Editing a minibinder against a Fic/DOC family protein

The target is a Fic/DOC family protein from Lactobacillus acidophilus.

Target sequence: MSDWIQETLYDNGTLINKLEIRDAQKLAEKEFEITAQRQLFLLKQRIVVKDISVFAKINEFLFMPLYDWAGKYRHGNFYKGNTTFLDCDRFNYAEEDINHVLALQRKENKLLAEDYAQLMDLLNYMHPFREGNGRSIRLFLQCYAANHGQCIIYPLTNDSLIQALTNADISKIAKLIQVENAV

Starting binder sequence: MDELLRILLTLLSGSAKTPRQEKFVSSIKRFVSGDADDEDREYVESLASSPDDDDEEEEYESIFGS

A model of the two together, with the target as the first chain:
């Protein structure tokens, strides 16, 4: 296990946290409750997604009550099964690519499910935070959809979506999410 | 509020793994569908009216800037 990952853990493998909770299940319960409330708070703010910097700001806000790493890009590399995420020395390139896509899409009144799926793939590959990448991605895209007068309905179970993301199958991701006009 | 809770539900779906987490999601689901009991309504209202609103507002301004 990488040194940068180990530095975020207590000896028993529970994430070091500001509440000093050592039991992993108790921490997971508290984190779920805190982040659910904070997601609702951010939805009420009607955030304008001007560029990729909003992604880190979302992660920071959701997780800052719990973790010192909230909102910070990792300085080491990350693997999940056979998936290799973006090299930590290449975040600037990912940010440029994502900002370019956002700038082009800002000119559009409405976006397609394929547009959101493309962004979801880019953000998922970037995977810059210690934890909460998935929740941060989904909220980021929800805020962005609201800027276009839309909302995204994610599938109730994540197994197919996770598989499509792992395979970088943008067409399948687009079929698994639903885009509606916001009222 | 109902629109935001429906959106929150889609953000939380698939993330609940423990019985307590599933209870949270179920209370929101019942509230959105008009099937909430008194306990569900109290929980959802508590969630929407965070007791730390002033701290969260300061934190939001610090992070997002205005």
């Amino acid at each position: 296990m990488s040194d940068w990952i180990q530095e975020t853990l207590y000896d028993n493998g529970t994430l070091i946290n500001k509440l000093e909770i050592r039991d992993a299940q108790k921490l997971a319960e508290k984190e779920f409750e805190i982040t659910a409330q904070r997601q609702l708070f951010l939805l009420k703010q009607r955030i304008v997604v001007k560029d990729i910097s909003v992604f880190a700001k979302i992660n920071e806000f959701l997780f800052m009550p719990l973790y010192d790493w909230a909102g910070k890009y990792r300085h080491g590399n990350f693997y999940k099964g056979n998936t290799t995420f973006l090299d930590c020395d290449r975040f600037n390139y990912a940010e440029e690519d994502i900002n370019h896509v956002l700038a082009l899409q800002r000119k559009e009144n409405k976006l397609l499910a394929e547009d959101y799926a493309q962004l979801m793939d880019l953000l998922n590959y970037m995977h810059p935070f210690r934890e909460g990448n998935g929740r941060s991605i989904r909220l980021f895209l929800q805020c962005y959809a609201a800027n276009h007068g839309q909302c995204i309905i994610y599938p109730l179970t994540n197994d197919s979506l996770i598989q499509a993301l792992t395979n970088a199958d943008i067409s399948k991701i687009a079929k698994l999410i639903q885009v509606e006009n916001a009222v | 509020m109902d629109e935001l809770l429906r959106i929150l539900l889609t953000l939380l779906s698939g993330s609940a793994k423990t019985p307590r987490q599933e209870k949270f999601v179920s209370s929101i689901k019942r509230f959105v569908s008009g099937d909430a009991d008194d306990e569900d309504r109290e929980y959802v209202e508590s969630l929407a009216s965070s007791p730390d609103d002033d701290d969260e507002e300061e934190e939001y301004e610090s992070i997002f800037g205005s």

All structures here are computed, and all effects on binding are predictions untested by experiment.

Does S15V+A16F weaken the interaction between the starting binder and the target?

Prediction: Yes, it weakens the interaction. Binder S15, in helix 1, only grazes target F32 and R138, whereas valine rests against F32. In the adjoining loop, binder position 16 touches F32 as either alanine or phenylalanine. The contacts do not explain the loss, though the added bulk may fit poorly. The starting design remains the baseline.

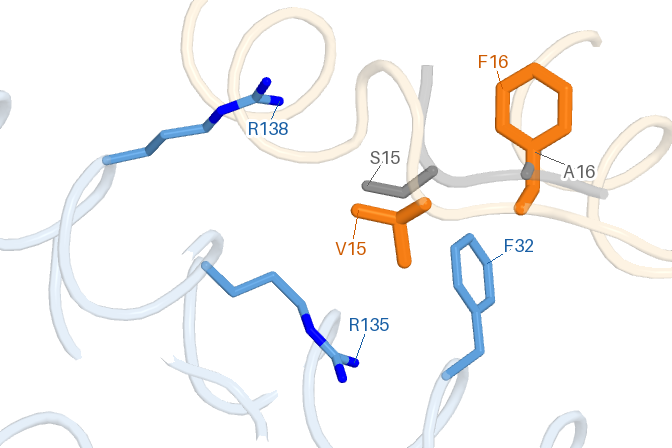
S15V+A16F near target F32, R135 and R138, with old side chains gray, new ones orange and target residues blue. Each close-up shows one of several predicted models, with close polar atoms joined by dashes; a bond that most other predictions lack is treated as absent in the text.

What's the binding verdict on E56M+E59W?

Prediction: Indifferent, with no real change. Both glutamates, in binder helix 4, form salt bridges with target R38, and E56 also hydrogen-bonds to target Q37. Methionine instead lies against target R38, F41 and F61, while tryptophan keeps position 59 on target M64. New nonpolar contact may offset the lost polar bonds. The baseline stays.

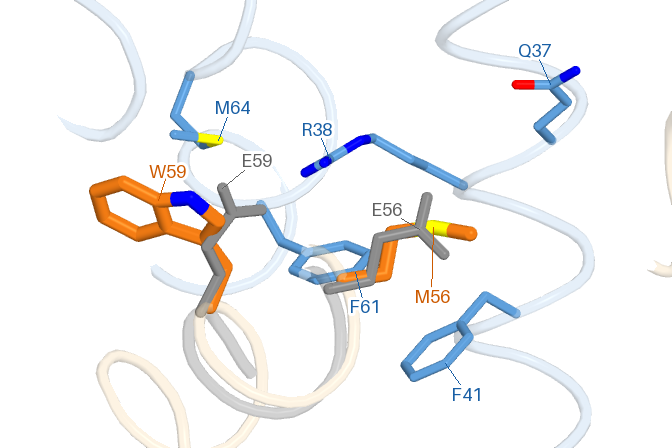
E56M+E59W beside target Q37, R38, F41, F61 and M64.

Can you tell whether S13A+E59D affects how the binder binds the target?

Prediction: It doesn't appear to. Alanine touches target L156 from helix 1 just as serine does. The shorter aspartate at binder position 59 still pairs with target R38 and meets M64, and now touches F61 too. Elsewhere, hydrogen bonds to target Q37 and K44 disappear without evident net cost. Neither edit is kept.

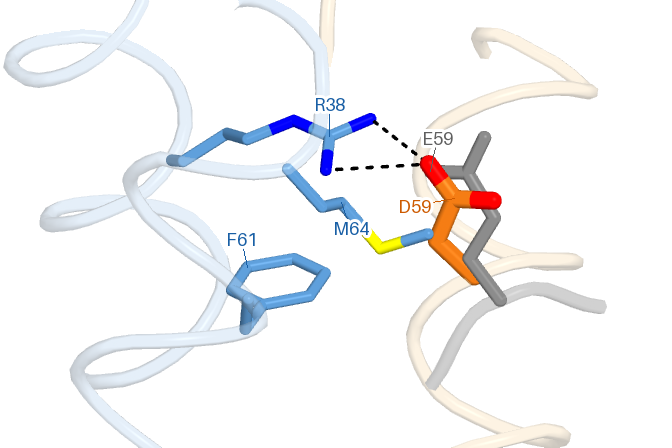
E59D beside target R38, F61 and M64.

How would you characterise the impact of G14P+S15Y on the bound state?

Prediction: The bound state is stabilised. Binder G14 and S15, at the end of helix 1, hardly reach the target. Proline now sits against target N158, while tyrosine lies along target R135 and R138 and hydrogen-bonds to R138. Binder S13 also gains a hydrogen bond to the backbone of target L156. A ring bearing a hydroxyl plausibly suits arginine's long stem and polar tip, but this step cannot divide the credit. Both edits enter the baseline.

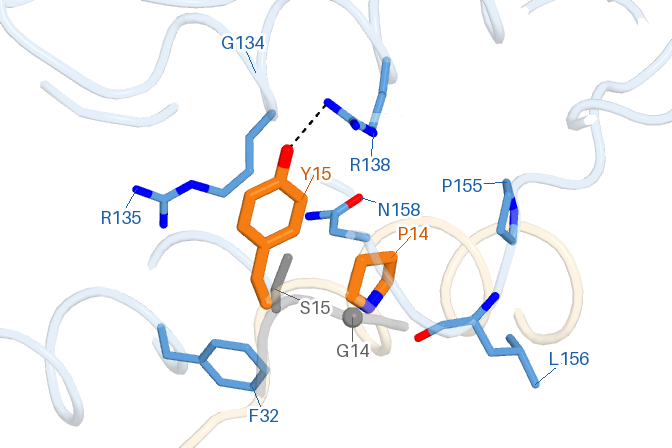
G14P+S15Y among target F32, R135, R138, L156 and N158.

Does F24I+P51L weaken the interaction with the target?

Prediction: No, the interaction tightens. In binder helix 2, isoleucine keeps the phenylalanine's contacts with target F32 and E33 but loses A36. In helix 3, P51 has no lasting contact with the target, whereas leucine reaches target L40 and F41. Covering that hydrophobic patch may help, as may removing a proline from a helix, although neither edit is tested alone. Both are carried forward.

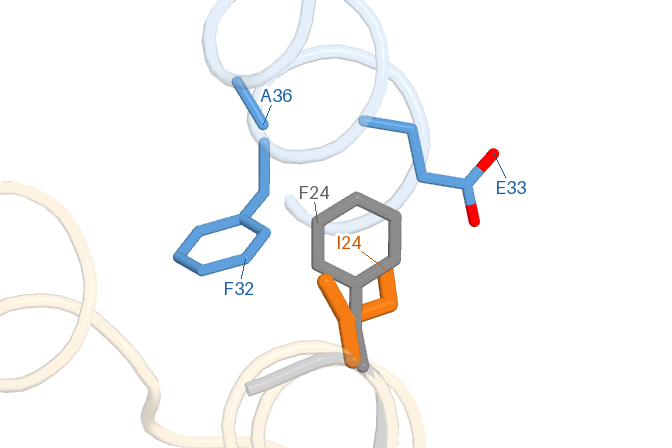
F24I beside target F32, E33 and A36.

What's the binding verdict on I7L+S46K?

Prediction: Indifferent, with binding much as before. Binder I7, in helix 1, touches target L43, Q142 and C151, and leucine retains Q142 and C151. Position 46, in binder helix 3, makes no consistent contact as serine or lysine. A conservative swap and a change away from the interface seem to leave little to gain or lose, and the baseline stands.

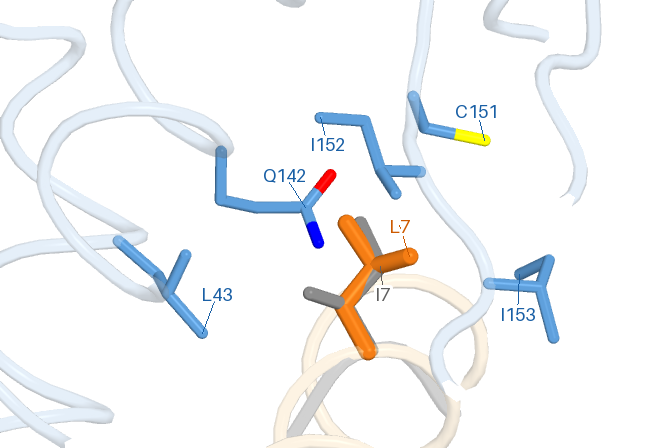
I7L among target L43, Q142, C151 and I153.

Would you expect L4E+I63V to affect how the binder binds?

Prediction: It doesn't appear to. Glutamate at binder position 4 meets target L43 and K44 as leucine does, presumably through its carbon stem, and no salt bridge to K44 appears. In helix 4, valine keeps target K57 and E60 but exchanges F61 for M64. Binder E3 gains a hydrogen bond to the backbone of target V183. The edits are set aside.

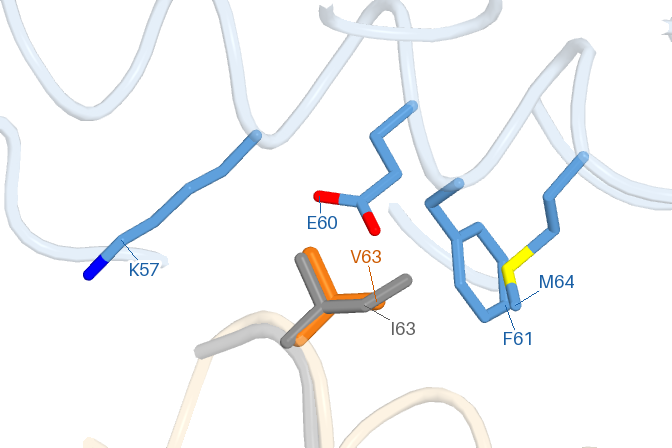
I63V beside target K57, E60, F61 and M64.

What is the impact of E56V+E57R on the bound state?

Prediction: The bound state is essentially unaltered. Valine gives up binder E56's hydrogen bond to target Q37 and salt bridge with R38, while staying against F41 and F61. Binder position 57 touches target F41 with either charge. As with methionine earlier, the polar bonds of E56 look dispensable. The baseline is unchanged.

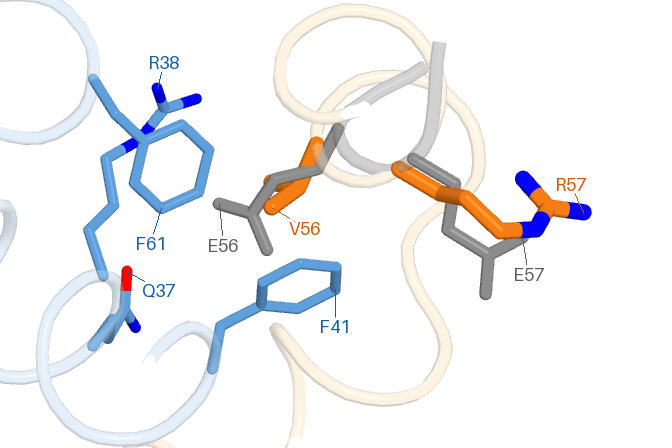
E56V+E57R beside target Q37, R38, F41 and F61.

Does P14G+R20A weaken the interaction between the binder and the target?

Prediction: No, the interaction is essentially unaffected. The restored glycine trades proline's contact with target N158 for hydrogen bonds from its own backbone to target L156 and N158. In helix 2, alanine loses binder R20's salt bridge with target E33 but still touches E29. Neither the proline nor that bridge seems essential, though opposing effects could cancel. The baseline keeps P14 and R20.

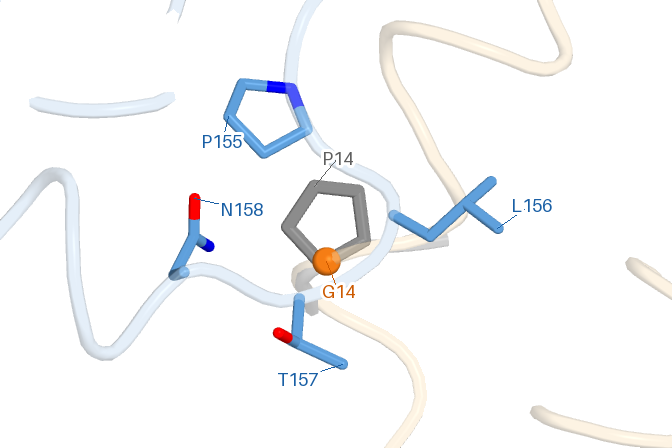
P14G beside target P155, L156, T157 and N158.

What's the binding verdict on E56L+I63Y?

Prediction: Indifferent, with no real change. Of binder E56's partners, leucine retains only target F41. Tyrosine at binder position 63 stays on target E60 and F61, leaving K57 for M64. Together with the earlier valine, this suggests that position 63 accepts side chains of quite different sizes. Neither edit is adopted.

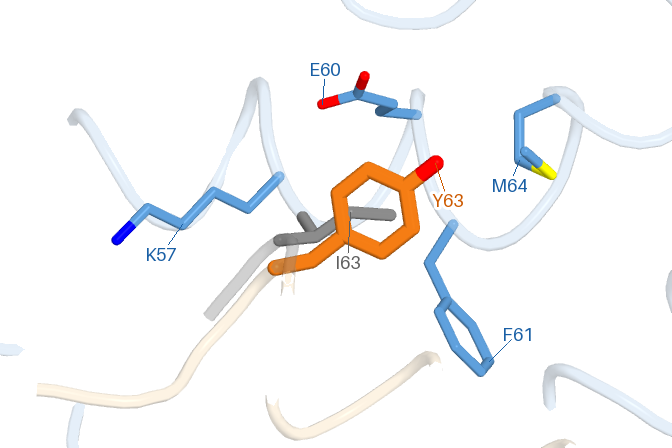
I63Y beside target K57, E60, F61 and M64.

Can you tell whether Y15D+R20N affects binding?

Prediction: It doesn't appear to. Aspartate replaces the tyrosine's hydrogen bond to target R138 with a salt bridge, stays against R135 and hydrogen-bonds to N158. Charge pairing may therefore stand in for the ring beside these arginines, something the earlier valine cannot offer. Asparagine at binder position 20 loses the bridge to target E33 and only brushes E29. The baseline holds.

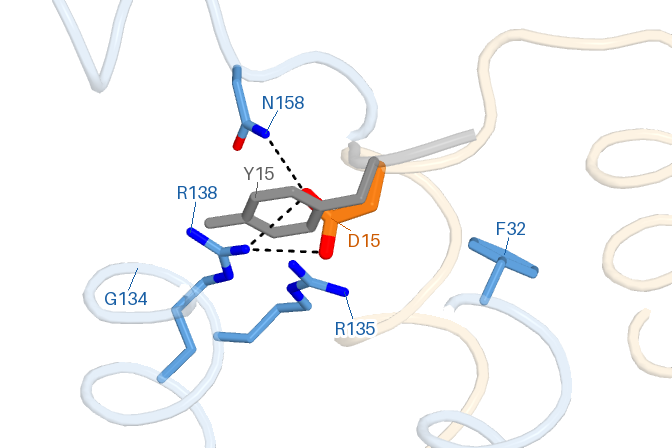
Y15D among target G134, R135, R138 and N158.

How would you characterise the impact of S13V+E59Q on the bound state?

Prediction: The bound state is about as stable as before. Valine still touches target L156 but lacks the hydroxyl that lets binder S13 bond to its backbone. Glutamine turns binder E59's salt bridge with target R38 into a hydrogen bond and remains on target M64. A charge at position 59 thus seems optional. This step leaves the baseline as it is.

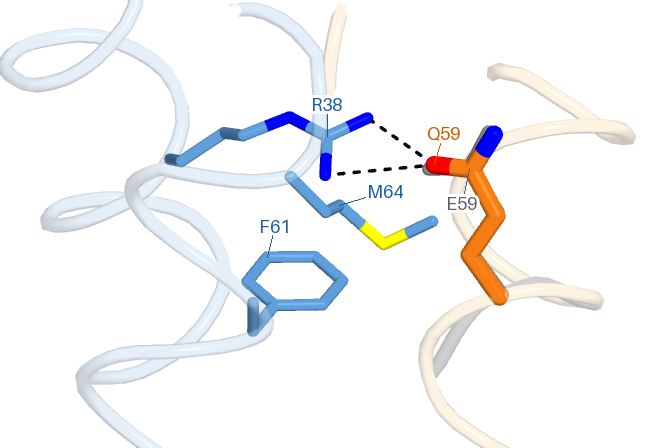
E59Q beside target R38, F61 and M64.

Does Q21F+Y60N weaken the interaction with the target?

Prediction: Yes, it weakens the interaction greatly. Binder Y60, in helix 4, nestles among target F41, L42, Q45, I47 and F61, and the small, polar asparagine reaches only F41. In helix 2, phenylalanine loses binder Q21's hydrogen bond to the backbone of target A28, while touching A28, E29 and F32. Emptying the largely hydrophobic site around Y60 is the likelier cause, but the edits are not separated. Both are discarded.

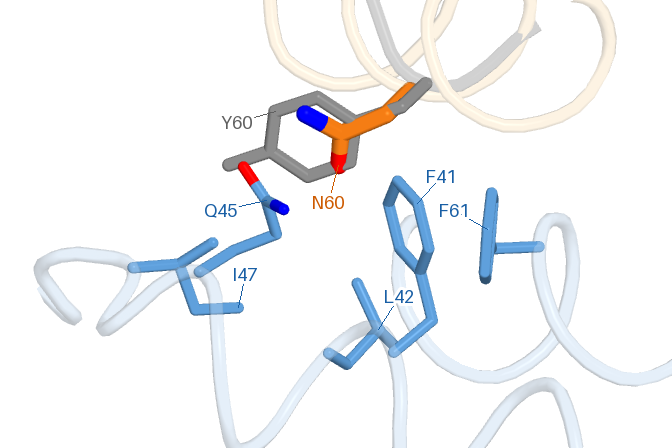
Y60N among target F41, L42, Q45, I47 and F61.

What's the binding verdict on L5F+Y60F?

Prediction: Indifferent, with no real change. Binder position 5, in helix 1, leans on target L40 as either leucine or phenylalanine. At binder position 60, phenylalanine preserves all of the tyrosine's contacts. Set beside the asparagine result, this suggests that the ring matters here and the hydroxyl adds little. The baseline retains L5 and Y60.

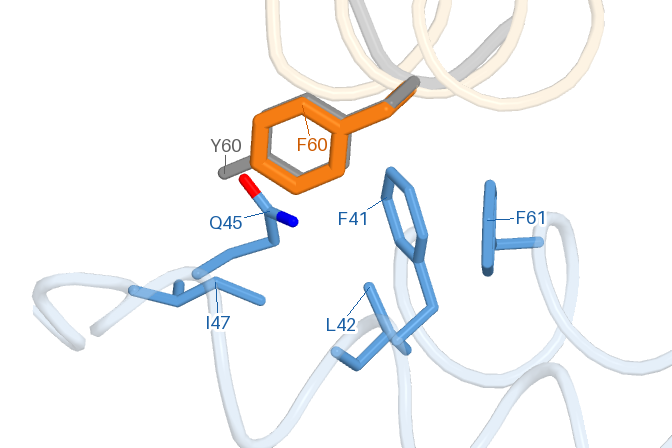
Y60F among target F41, L42, Q45, I47 and F61.

Would you expect E57W+F64S to affect how the binder binds?

Prediction: It seems to, and binding weakens. Binder F64, in helix 4, fits against target L42, I47, K57, I58 and F61. Serine leaves all of these for a hydrogen bond to the backbone of target Q45. Tryptophan extends binder position 57 from target F41 to L42, Q45 and F61 as well. The likely reading is that this added contact cannot repay the loss of the F64 ring, though tryptophan may carry its own cost. Neither edit is kept.

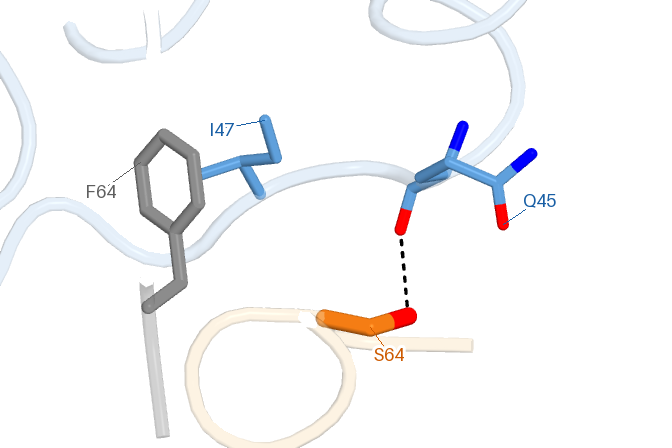
F64S near target Q45 and I47, with the old binder superimposed on the new pose.

The best design overall carries G14P+S15Y+F24I+P51L. It is predicted to bind far better than the starting design, and its interface is modelled with confidence.

Final binder sequence: MDELLRILLTLLSPYAKTPRQEKIVSSIKRFVSGDADDEDREYVESLASSLDDDDEEEEYESIFGS

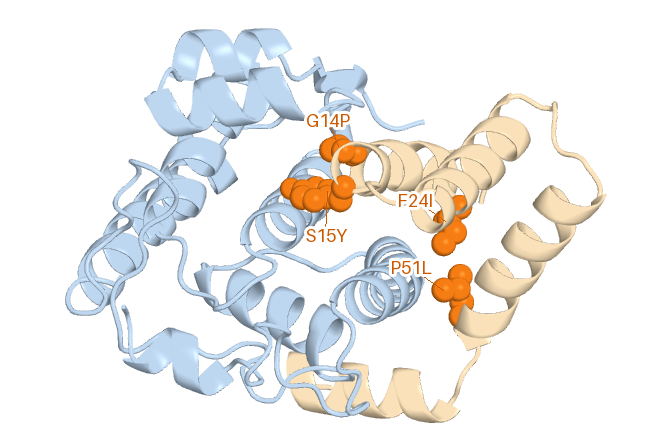
The whole final complex, with the target pale blue, the binder pale orange and side chains that differ from the start as orange spheres.

So what does this target want from a binder? The predictions favor aromatic rings at binder positions 60 and 64, against the hydrophobic surface around target L42, I47 and F61, with tyrosine or phenylalanine serving at 60. Binder I7, L11 and L12 supply nonpolar contact along helix 1, although the two leucines are never varied.

The predicted gains come with a side chain at binder position 15 that engages target R135 and R138, and with leucine at 51 over target L40 and F41. Tyrosine suits 15, and aspartate appears to substitute. These gains arrive alongside binder P14 and I24, so the credit remains shared.

The models are largely indifferent to the salt bridges from binder positions 20, 56 and 59. They disfavor the pairs of edits that put a small polar residue at 60 or 64, and valine at 15 combined with phenylalanine at 16. What they favor is keeping the aromatic anchors in place while giving positions that scarcely reach the target a side chain matched to the surface opposite.